The target is the anti-sigma factor antagonist from Sphingobacteriales bacterium UPWRP_1.

Target sequence: MEIYQSKMSDGILILSIAGDLDAGSSIEMDRVISEALKNKHYRIFIDCKMLNYISSAGLGVFISHKENVEEKDGSFVFYHMNEKVYNVFELLGLHNIFSIVSNEHDARKLMPYEKN

Starting binder sequence: MLTVREQVERLLRYFRRHARTRREARRLQRRVLRALAEEGESPGLPDFVRVLFHIVMRGLAEGDEEQLAERLRVLVQMSPDDAQRVLRVLDRIL

Structure prediction before any mutation:
Amino acid sequence: MEIYQSKMSDGILILSIAGDLDAGSSIEMDRVISEALKNKHYRIFIDCKMLNYISSAGLGVFISHKENVEEKDGSFVFYHMNEKVYNVFELLGLHNIFSIVSNEHDARKLMPYEKN
Amino acid sequence: MLTVREQVERLLRYFRRHARTRREARRLQRRVLRALAEEGESPGLPDFVRVLFHIVMRGLAEGDEEQLAERLRVLVQMSPDDAQRVLRVLDRIL
Repeated sequence: MEIYQSKMSDGILILSIAGDLDAGSSIEMDRVISEALKNKHYRIFIDCKMLNYISSAGLGVFISHKENVEEKDGSFVFYHMNEKVYNVFELLGLHNIFSIVSNEHDARKLMPYEKN
Repeated sequence: MLTVREQVERLLRYFRRHARTRREARRLQRRVLRALAEEGESPGLPDFVRVLFHIVMRGLAEGDEEQLAERLRVLVQMSPDDAQRVLRVLDRIL
């Protein structure tokens, strides 16, 4: 797995990832997310366009941070997910608890309303 | 090593006895994670446990044991070595 792009856009951290998110590479993903939360970046997009595979370890990273992110009115939004990766989420019932959309435009529609 | 089916059956048996509520499941999860840390963890094993207990707690909330069993089967098939490590820990602490 490689994080080939990491950028801030309108208060959103966008991580573009490639390859396989497995037991070894999940350590780096966990470190990046942990650092983001330390820096108060709670709105995190995961661009899956180049992501080929996700293991249980990769899923566990996102699950381990989900509560903390949501407590700060943030969220994870995944997009460009291929059918193979989406099937893993679906078979484990995770498609109902994570926001998975087609593209970045749709992901931005899900941003928490900061209002008032 | 047990087959996937045997691993799932053993896991379900442990959860029926020791993780009947969200609180019991969270407590058991902490015990398993602690025991794995004492044995010297492998990369990814704590995260496997997090997915495992997330599925358990969802099964409790939904009240759907058939769906729980199906999700466990999928998870165990993805990582049967990790499932075996967890079962060994459960045999020891329970």

All structures and binding effects here are computational predictions, with no experimental measurement behind them.

The first candidate carries the binder mutations G44D+V51I, both in helix 3. Gly44 grazes the target's Ala23 and Ala57, while Val51 rests against its Leu59 and Ile63. The pair renders the binder far less potent in prediction than the starting design, which remains the incumbent. No reliable complex emerges, so neither the new charge nor the extra methyl group can be singled out.

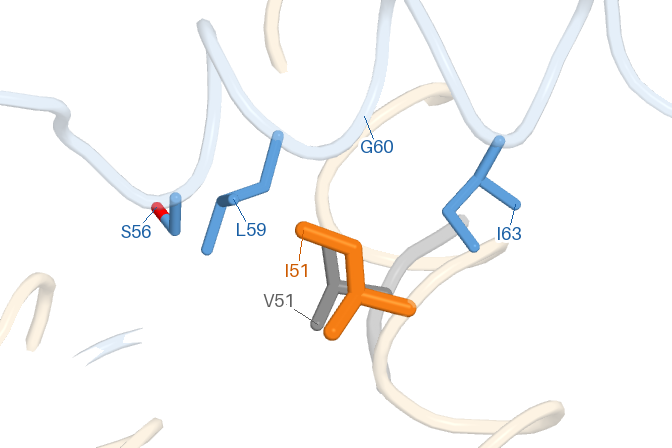
V51I near target Ser56, Leu59, Gly60 and Ile63, with the old side chain gray, the new one orange and target residues blue. These views use one predicted model apiece and draw its polar contacts as dashes; the text counts only contacts that most of the models share.

V51Y changes only the valine that meets target Leu59 and Ile63. The result is predicted to be a much looser binder than the incumbent. Again the model finds no dependable placement, which suggests that an aromatic ring is too large for this site.

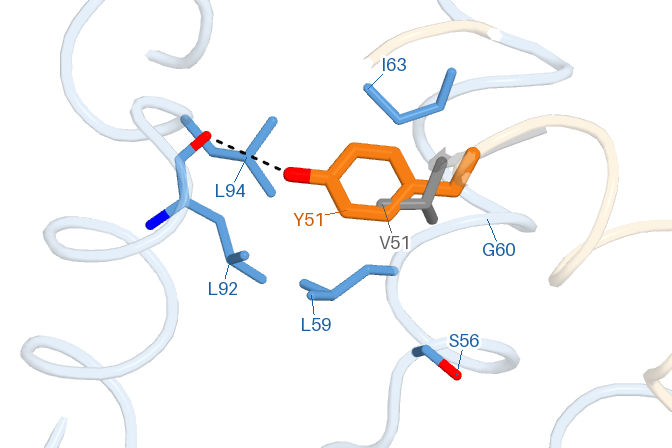
V51Y with target Ser56, Leu59, Ile63 and Leu92.

L75V shortens a helix 4 leucine that only brushes target Ser56 and Leu92. Against the incumbent, the computed outcome is strongly negative for binding. Valine keeps those faint contacts, but binder Arg58 loses its hydrogen bond to the target's Gly93 backbone. Leucine may help hold the binder's helices in position.

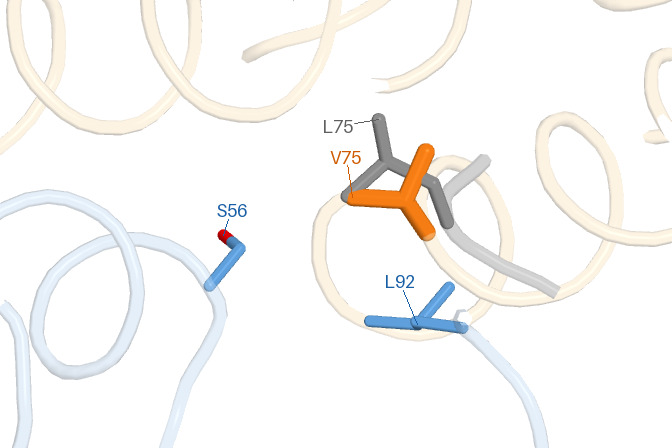
L75V with target Ser56 and Leu92.

H54Y+R71F replaces a helix 3 histidine lying against target Ile63 and Ile97, and a helix 4 arginine lying against target Leu92. For this variant, predicted affinity falls sharply. Tyr54 additionally reaches target Leu94, and Phe71 reaches Leu91 and Gly93, so the broader contact does not explain the loss.

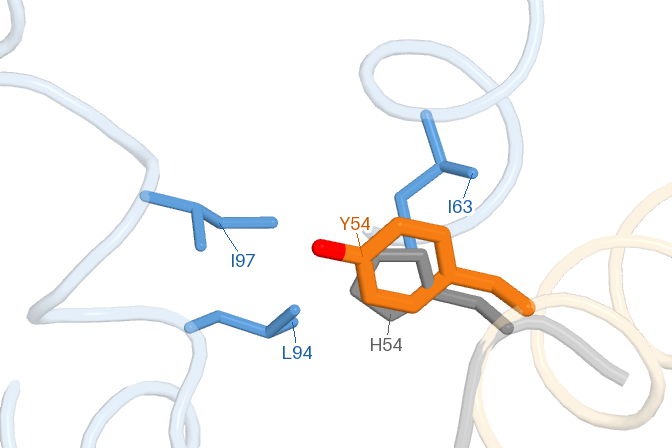
H54Y with target Ile63, Leu94 and Ile97.

V51L+R71L puts leucine at the positions touching target Leu59 and Ile63, and target Leu92, respectively. These mutations render the binder less potent in the model. Leu51 trades Ile63 for Ser56, while Leu71 stays on Leu92, joined by binder Met78. Leucine's different branching may fit position 51 less well, though either mutation could be responsible.

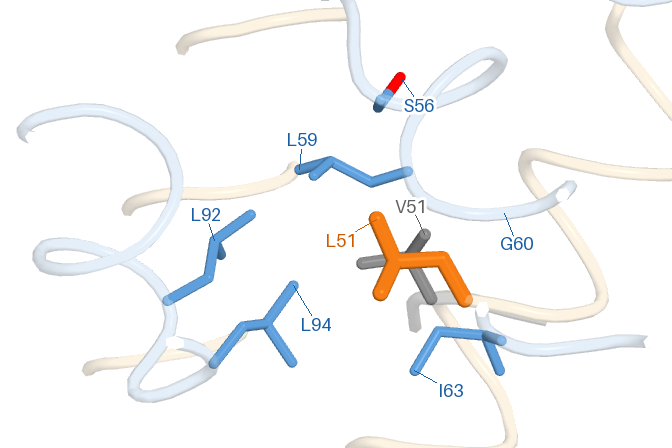
V51L with target Ser56, Leu59 and Ile63.

Next comes R71W alone, at the arginine beside target Leu92. The candidate is expected to bind more loosely than the incumbent. Tryptophan touches the same leucine and finds no new partner, so its ring apparently fails to make up for arginine's flexibility or charge.

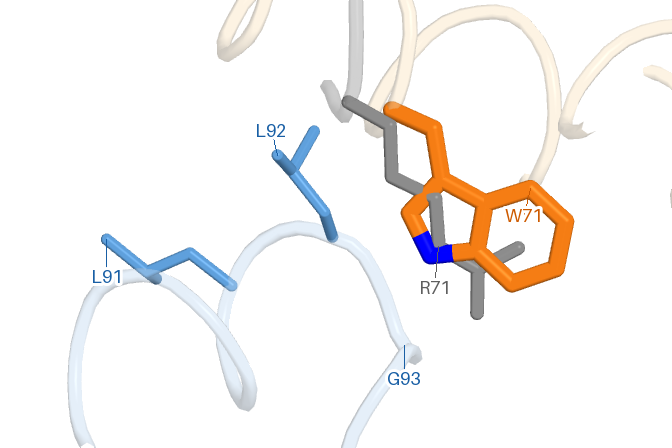
R71W with target Leu91, Leu92 and Gly93.

I55Y enlarges a helix 3 residue that skims target Leu92. The computed effect on binding is strongly negative. Tyrosine leans on Leu92 and hydrogen-bonds to its backbone, but binder Arg50, Val51 and His54 lose target Ser64, Leu59 and Ile97, respectively. The ring probably pushes the helix out of position.

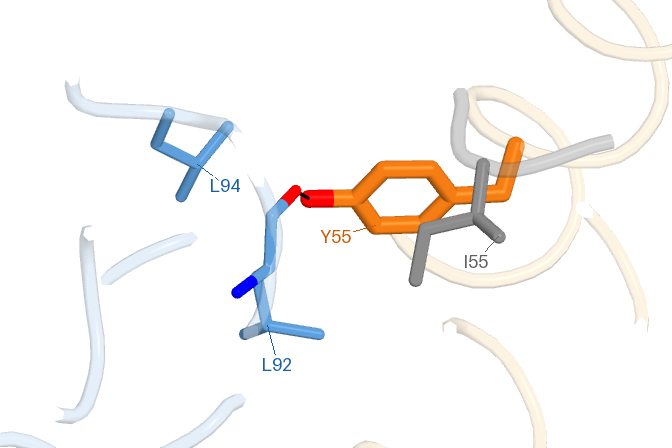
I55Y with target Leu92 and Leu94.

G44F+R50H alters the glycine near target Ala23 and Ala57 and the helix 3 arginine against target Ser64. Predicted affinity drops far below the incumbent's. Phe44 spreads over target Ala23, Gly24 and Ile27, and His50 retains Ser64. Crowding at 44 or lost charge at 50 could be the cause, but the contacts do not settle it.

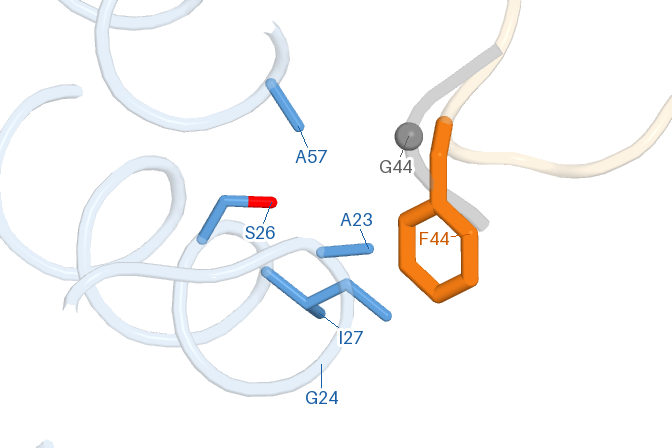
G44F with target Ala23, Gly24 and Ile27.

H54A+L87I trims the histidine touching target Ile63 and Ile97 and swaps a helix 5 leucine with no lasting target contact. The pair renders the binder more potent in prediction and becomes the incumbent. Ala54 keeps only Ile63, and Ile87 stays off the interface. Binder Val51 gains target Ser56, Ile55 settles on Leu92, and Arg71 reaches Gly93, although Arg58 loses its hydrogen bond and Met78 leaves Ser56. A smaller residue at 54 plausibly lets the helix seat better, but Ile87 may also contribute.

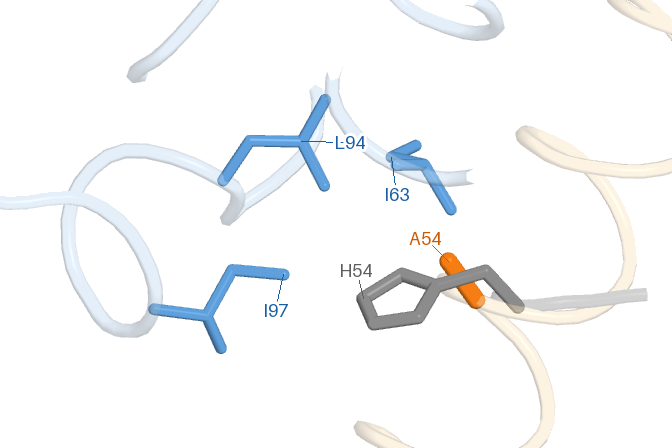
H54A with target Ile63, Leu94 and Ile97.

In V51D+R71L, the valine being replaced now touches target Ser56, Leu59 and Ile63, and the arginine touches target Leu92 and Gly93. The candidate is modelled as a much looser binder than the new incumbent. No trustworthy complex forms. Burying a carboxylate among hydrocarbon side chains is probably costly, and losing the arginine may add to that cost.

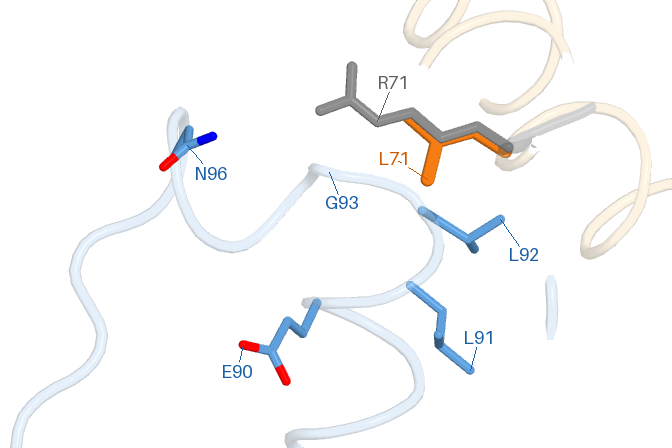
R71L, laid onto the incumbent's pose, with target Leu91, Leu92 and Gly93.

V51I+R71L alters the same contacts while keeping position 51 nonpolar. The computed outcome for binding is heavily negative, and the binder's placement is again uncertain. Even one added methyl group may be too much at 51, though isoleucine never appears there without a second mutation.

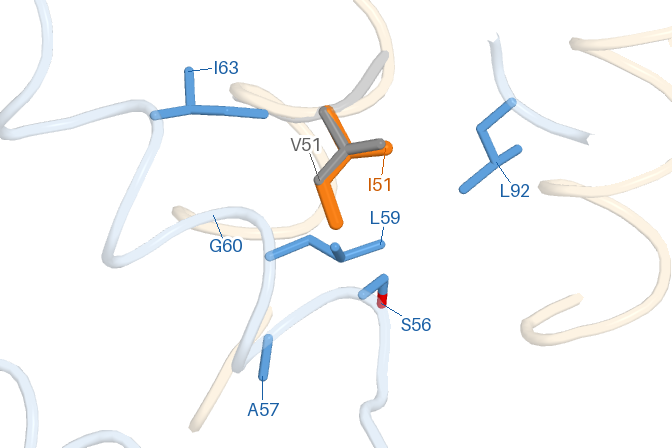
V51I, laid onto the incumbent's pose, with target Ser56, Leu59 and Ile63.

V74Q puts an amide in place of the helix 4 valine nestled against target Leu91 and Leu92. Expected affinity falls steeply. Gln74 holds only Leu91, although binder Leu75 and Met78 now meet Leu92, and Asp47 meets target Val61. A longer, polar side chain seems ill suited to this leucine patch.

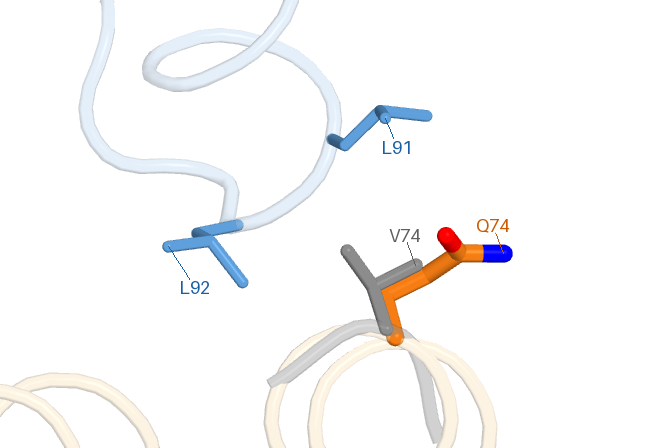
V74Q with target Leu91 and Leu92.

R71H+S79G changes the arginine on target Leu92 and Gly93, and a loop serine now only lightly touching target Ser56. Together they make the binder less potent in the model. His71 keeps both partners and hydrogen-bonds to the target's Leu91 backbone, binder Leu75 and Met78 gain Leu92, and Gly79 loses contact. The gains apparently cannot offset the missing arginine, a floppier loop, or both.

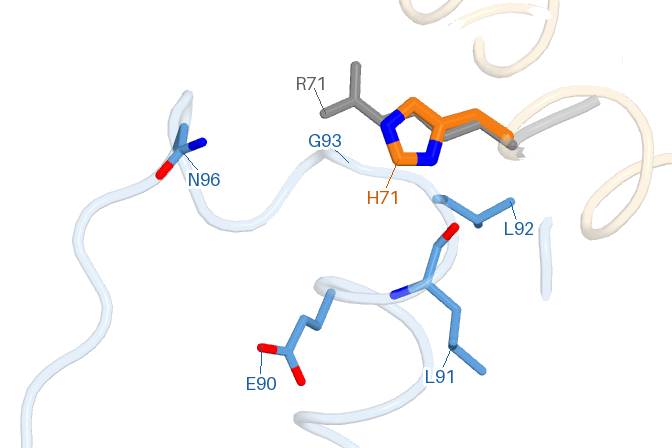
R71H with target Leu91, Leu92 and Gly93.

R26K replaces a helix 2 arginine that forms a salt bridge with target Glu67. The candidate is predicted to bind about as tightly as the incumbent, which stays. Lysine preserves the bridge and binder Arg22 joins it, suggesting that either positive side chain serves at 26.

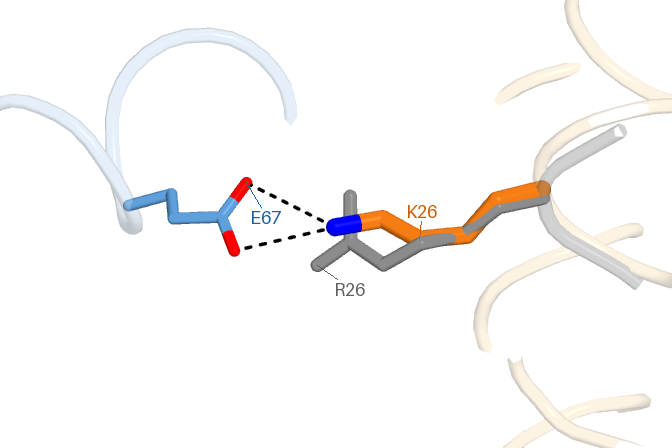
R26K with target Glu67.

D47N neutralizes a helix 3 aspartate lying over target Ala57 and Gly60. The computed outcome is positive for binding, and this candidate becomes the incumbent. Asn47 keeps those contacts, adds target Val61 and hydrogen-bonds to the Ala57 backbone. Unlike aspartate, asparagine can donate to a backbone carbonyl, and it is likely cheaper to bury against this uncharged surface.

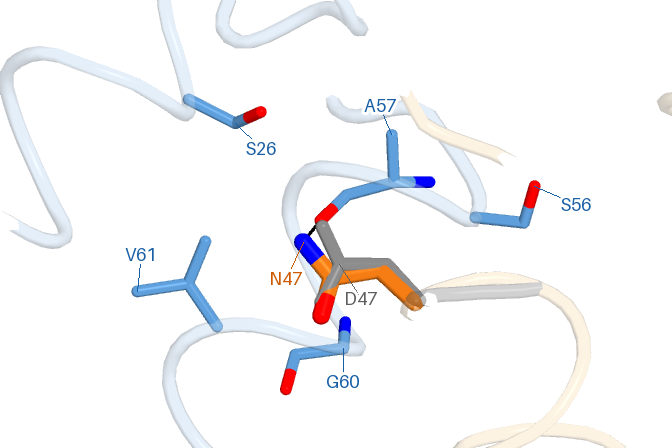
D47N with target Ala57, Gly60 and Val61.

E62S+L75F changes a helix 3 glutamate at the fringe of target Asn96 and the leucine brushing target Ser56 and Leu92. Predicted affinity falls a long way. Ser62 loses touch, and Phe75 presses on both of leucine's neighbours, but binder Val51 loses target Ser56 and Ile63, and Met78 loses Val88. The ring may act as a wedge, though its effect is not isolated.

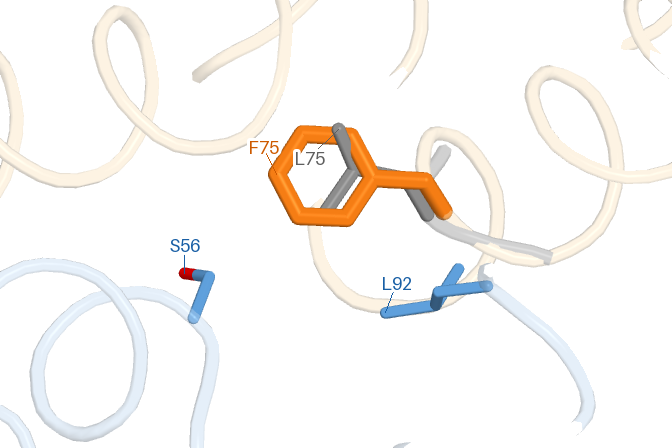
L75F with target Ser56 and Leu92.

G44A+R58L alters the glycine near target Ala23 and Ala57 and the helix 3 arginine now resting on target Ile97. The pair renders the binder more potent in prediction and is carried forward. Ala44 sits against Ala23, while Leu58 covers Ile97 and Gly93. Alanine may steady the helix and leucine may better match the nonpolar surface, but their shares cannot be separated.

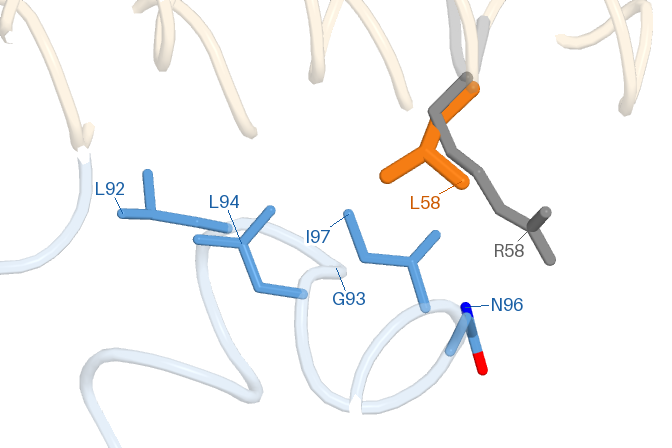
R58L with target Gly93 and Ile97.

R71N shortens the arginine spanning target Leu92 and Gly93. The result is modelled as a far looser binder than the incumbent. Asn71 reaches only Leu92, and binder Leu58 loses target Ile97, although Leu75 and Met78 gain Leu92. Polarity alone appears not to replace arginine.

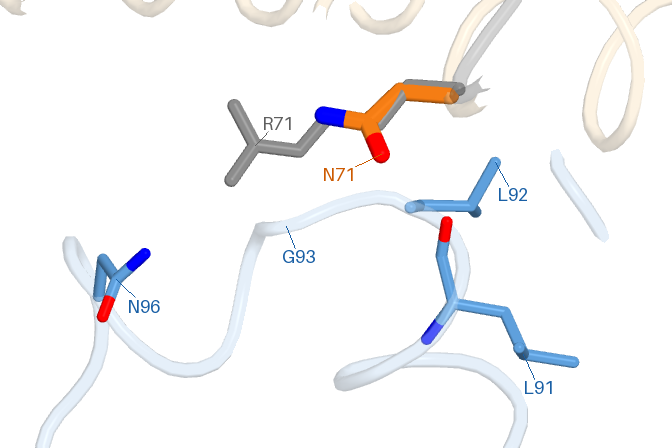
R71N with target Leu91, Leu92 and Gly93.

R71I tries a branched hydrocarbon at that same contact with target Leu92 and Gly93. The computed effect on binding is strongly negative. Ile71 keeps only Leu92, and binder Asn47 loses its hydrogen bond to target Ala57. Since aromatic, aliphatic and neutral polar replacements all fare worse, arginine's combination of length, flexibility and charge probably matters.

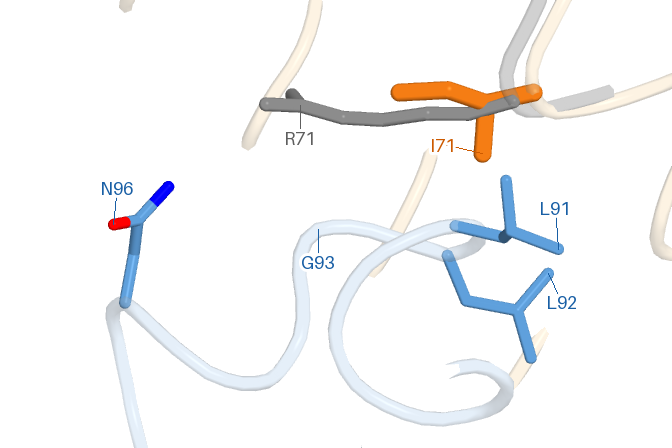
R71I with target Leu91, Leu92 and Gly93.

The best design overall carries G44A+D47N+H54A+R58L+L87I. It is predicted to bind far better than the start, with a confidently modelled interface.

Final binder sequence: MLTVREQVERLLRYFRRHARTRREARRLQRRVLRALAEEGESPALPNFVRVLFAIVMLGLAEGDEEQLAERLRVLVQMSPDDAQRVIRVLDRIL

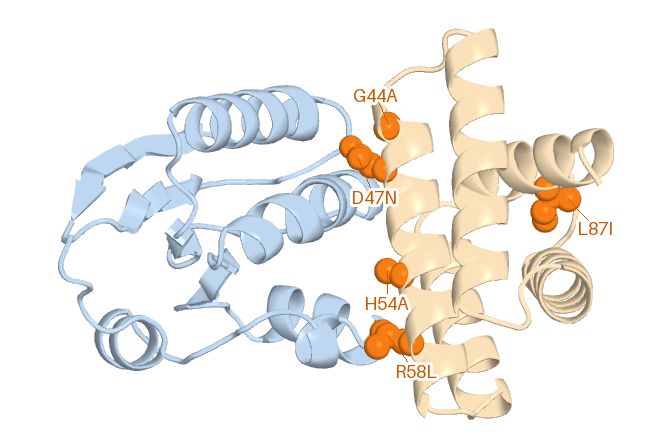
The final complex, with the target pale blue, the binder pale orange and side chains that differ from the start as orange spheres.

The predictions favor a binder that meets this largely nonpolar site with modestly sized side chains. In helix 3, that means Val51 against target Ser56, Leu59 and Ile63, and Ile55 against Leu92. A neutral hydrogen-bond donor at 47 suits the target's Ala57 backbone. Alanine at 44 by target Ala23, alanine at 54 by Ile63, and leucine at 58 by Gly93 and Ile97 are also favored, though each arrives with another mutation.

In helix 4, the predictions favor nonpolar Val74 on target Leu91 and Leu92, Leu75 beside it, and Arg71 across Leu92 and Gly93. A positive charge at binder position 26 complements target Glu67. Binder Pro43, Arg50, Met78 and Ser79 complete the interface, meeting target Ile27, Ser64, Ser55 and Val88, and Ser56, respectively, but none is varied alone.

The modelled results argue against replacing binder Val51, Arg71 or Leu75, against glutamine at 74, and against aromatic rings at 44, 54 or 55. Added bulk can create local contacts while disturbing the fit of the whole helix.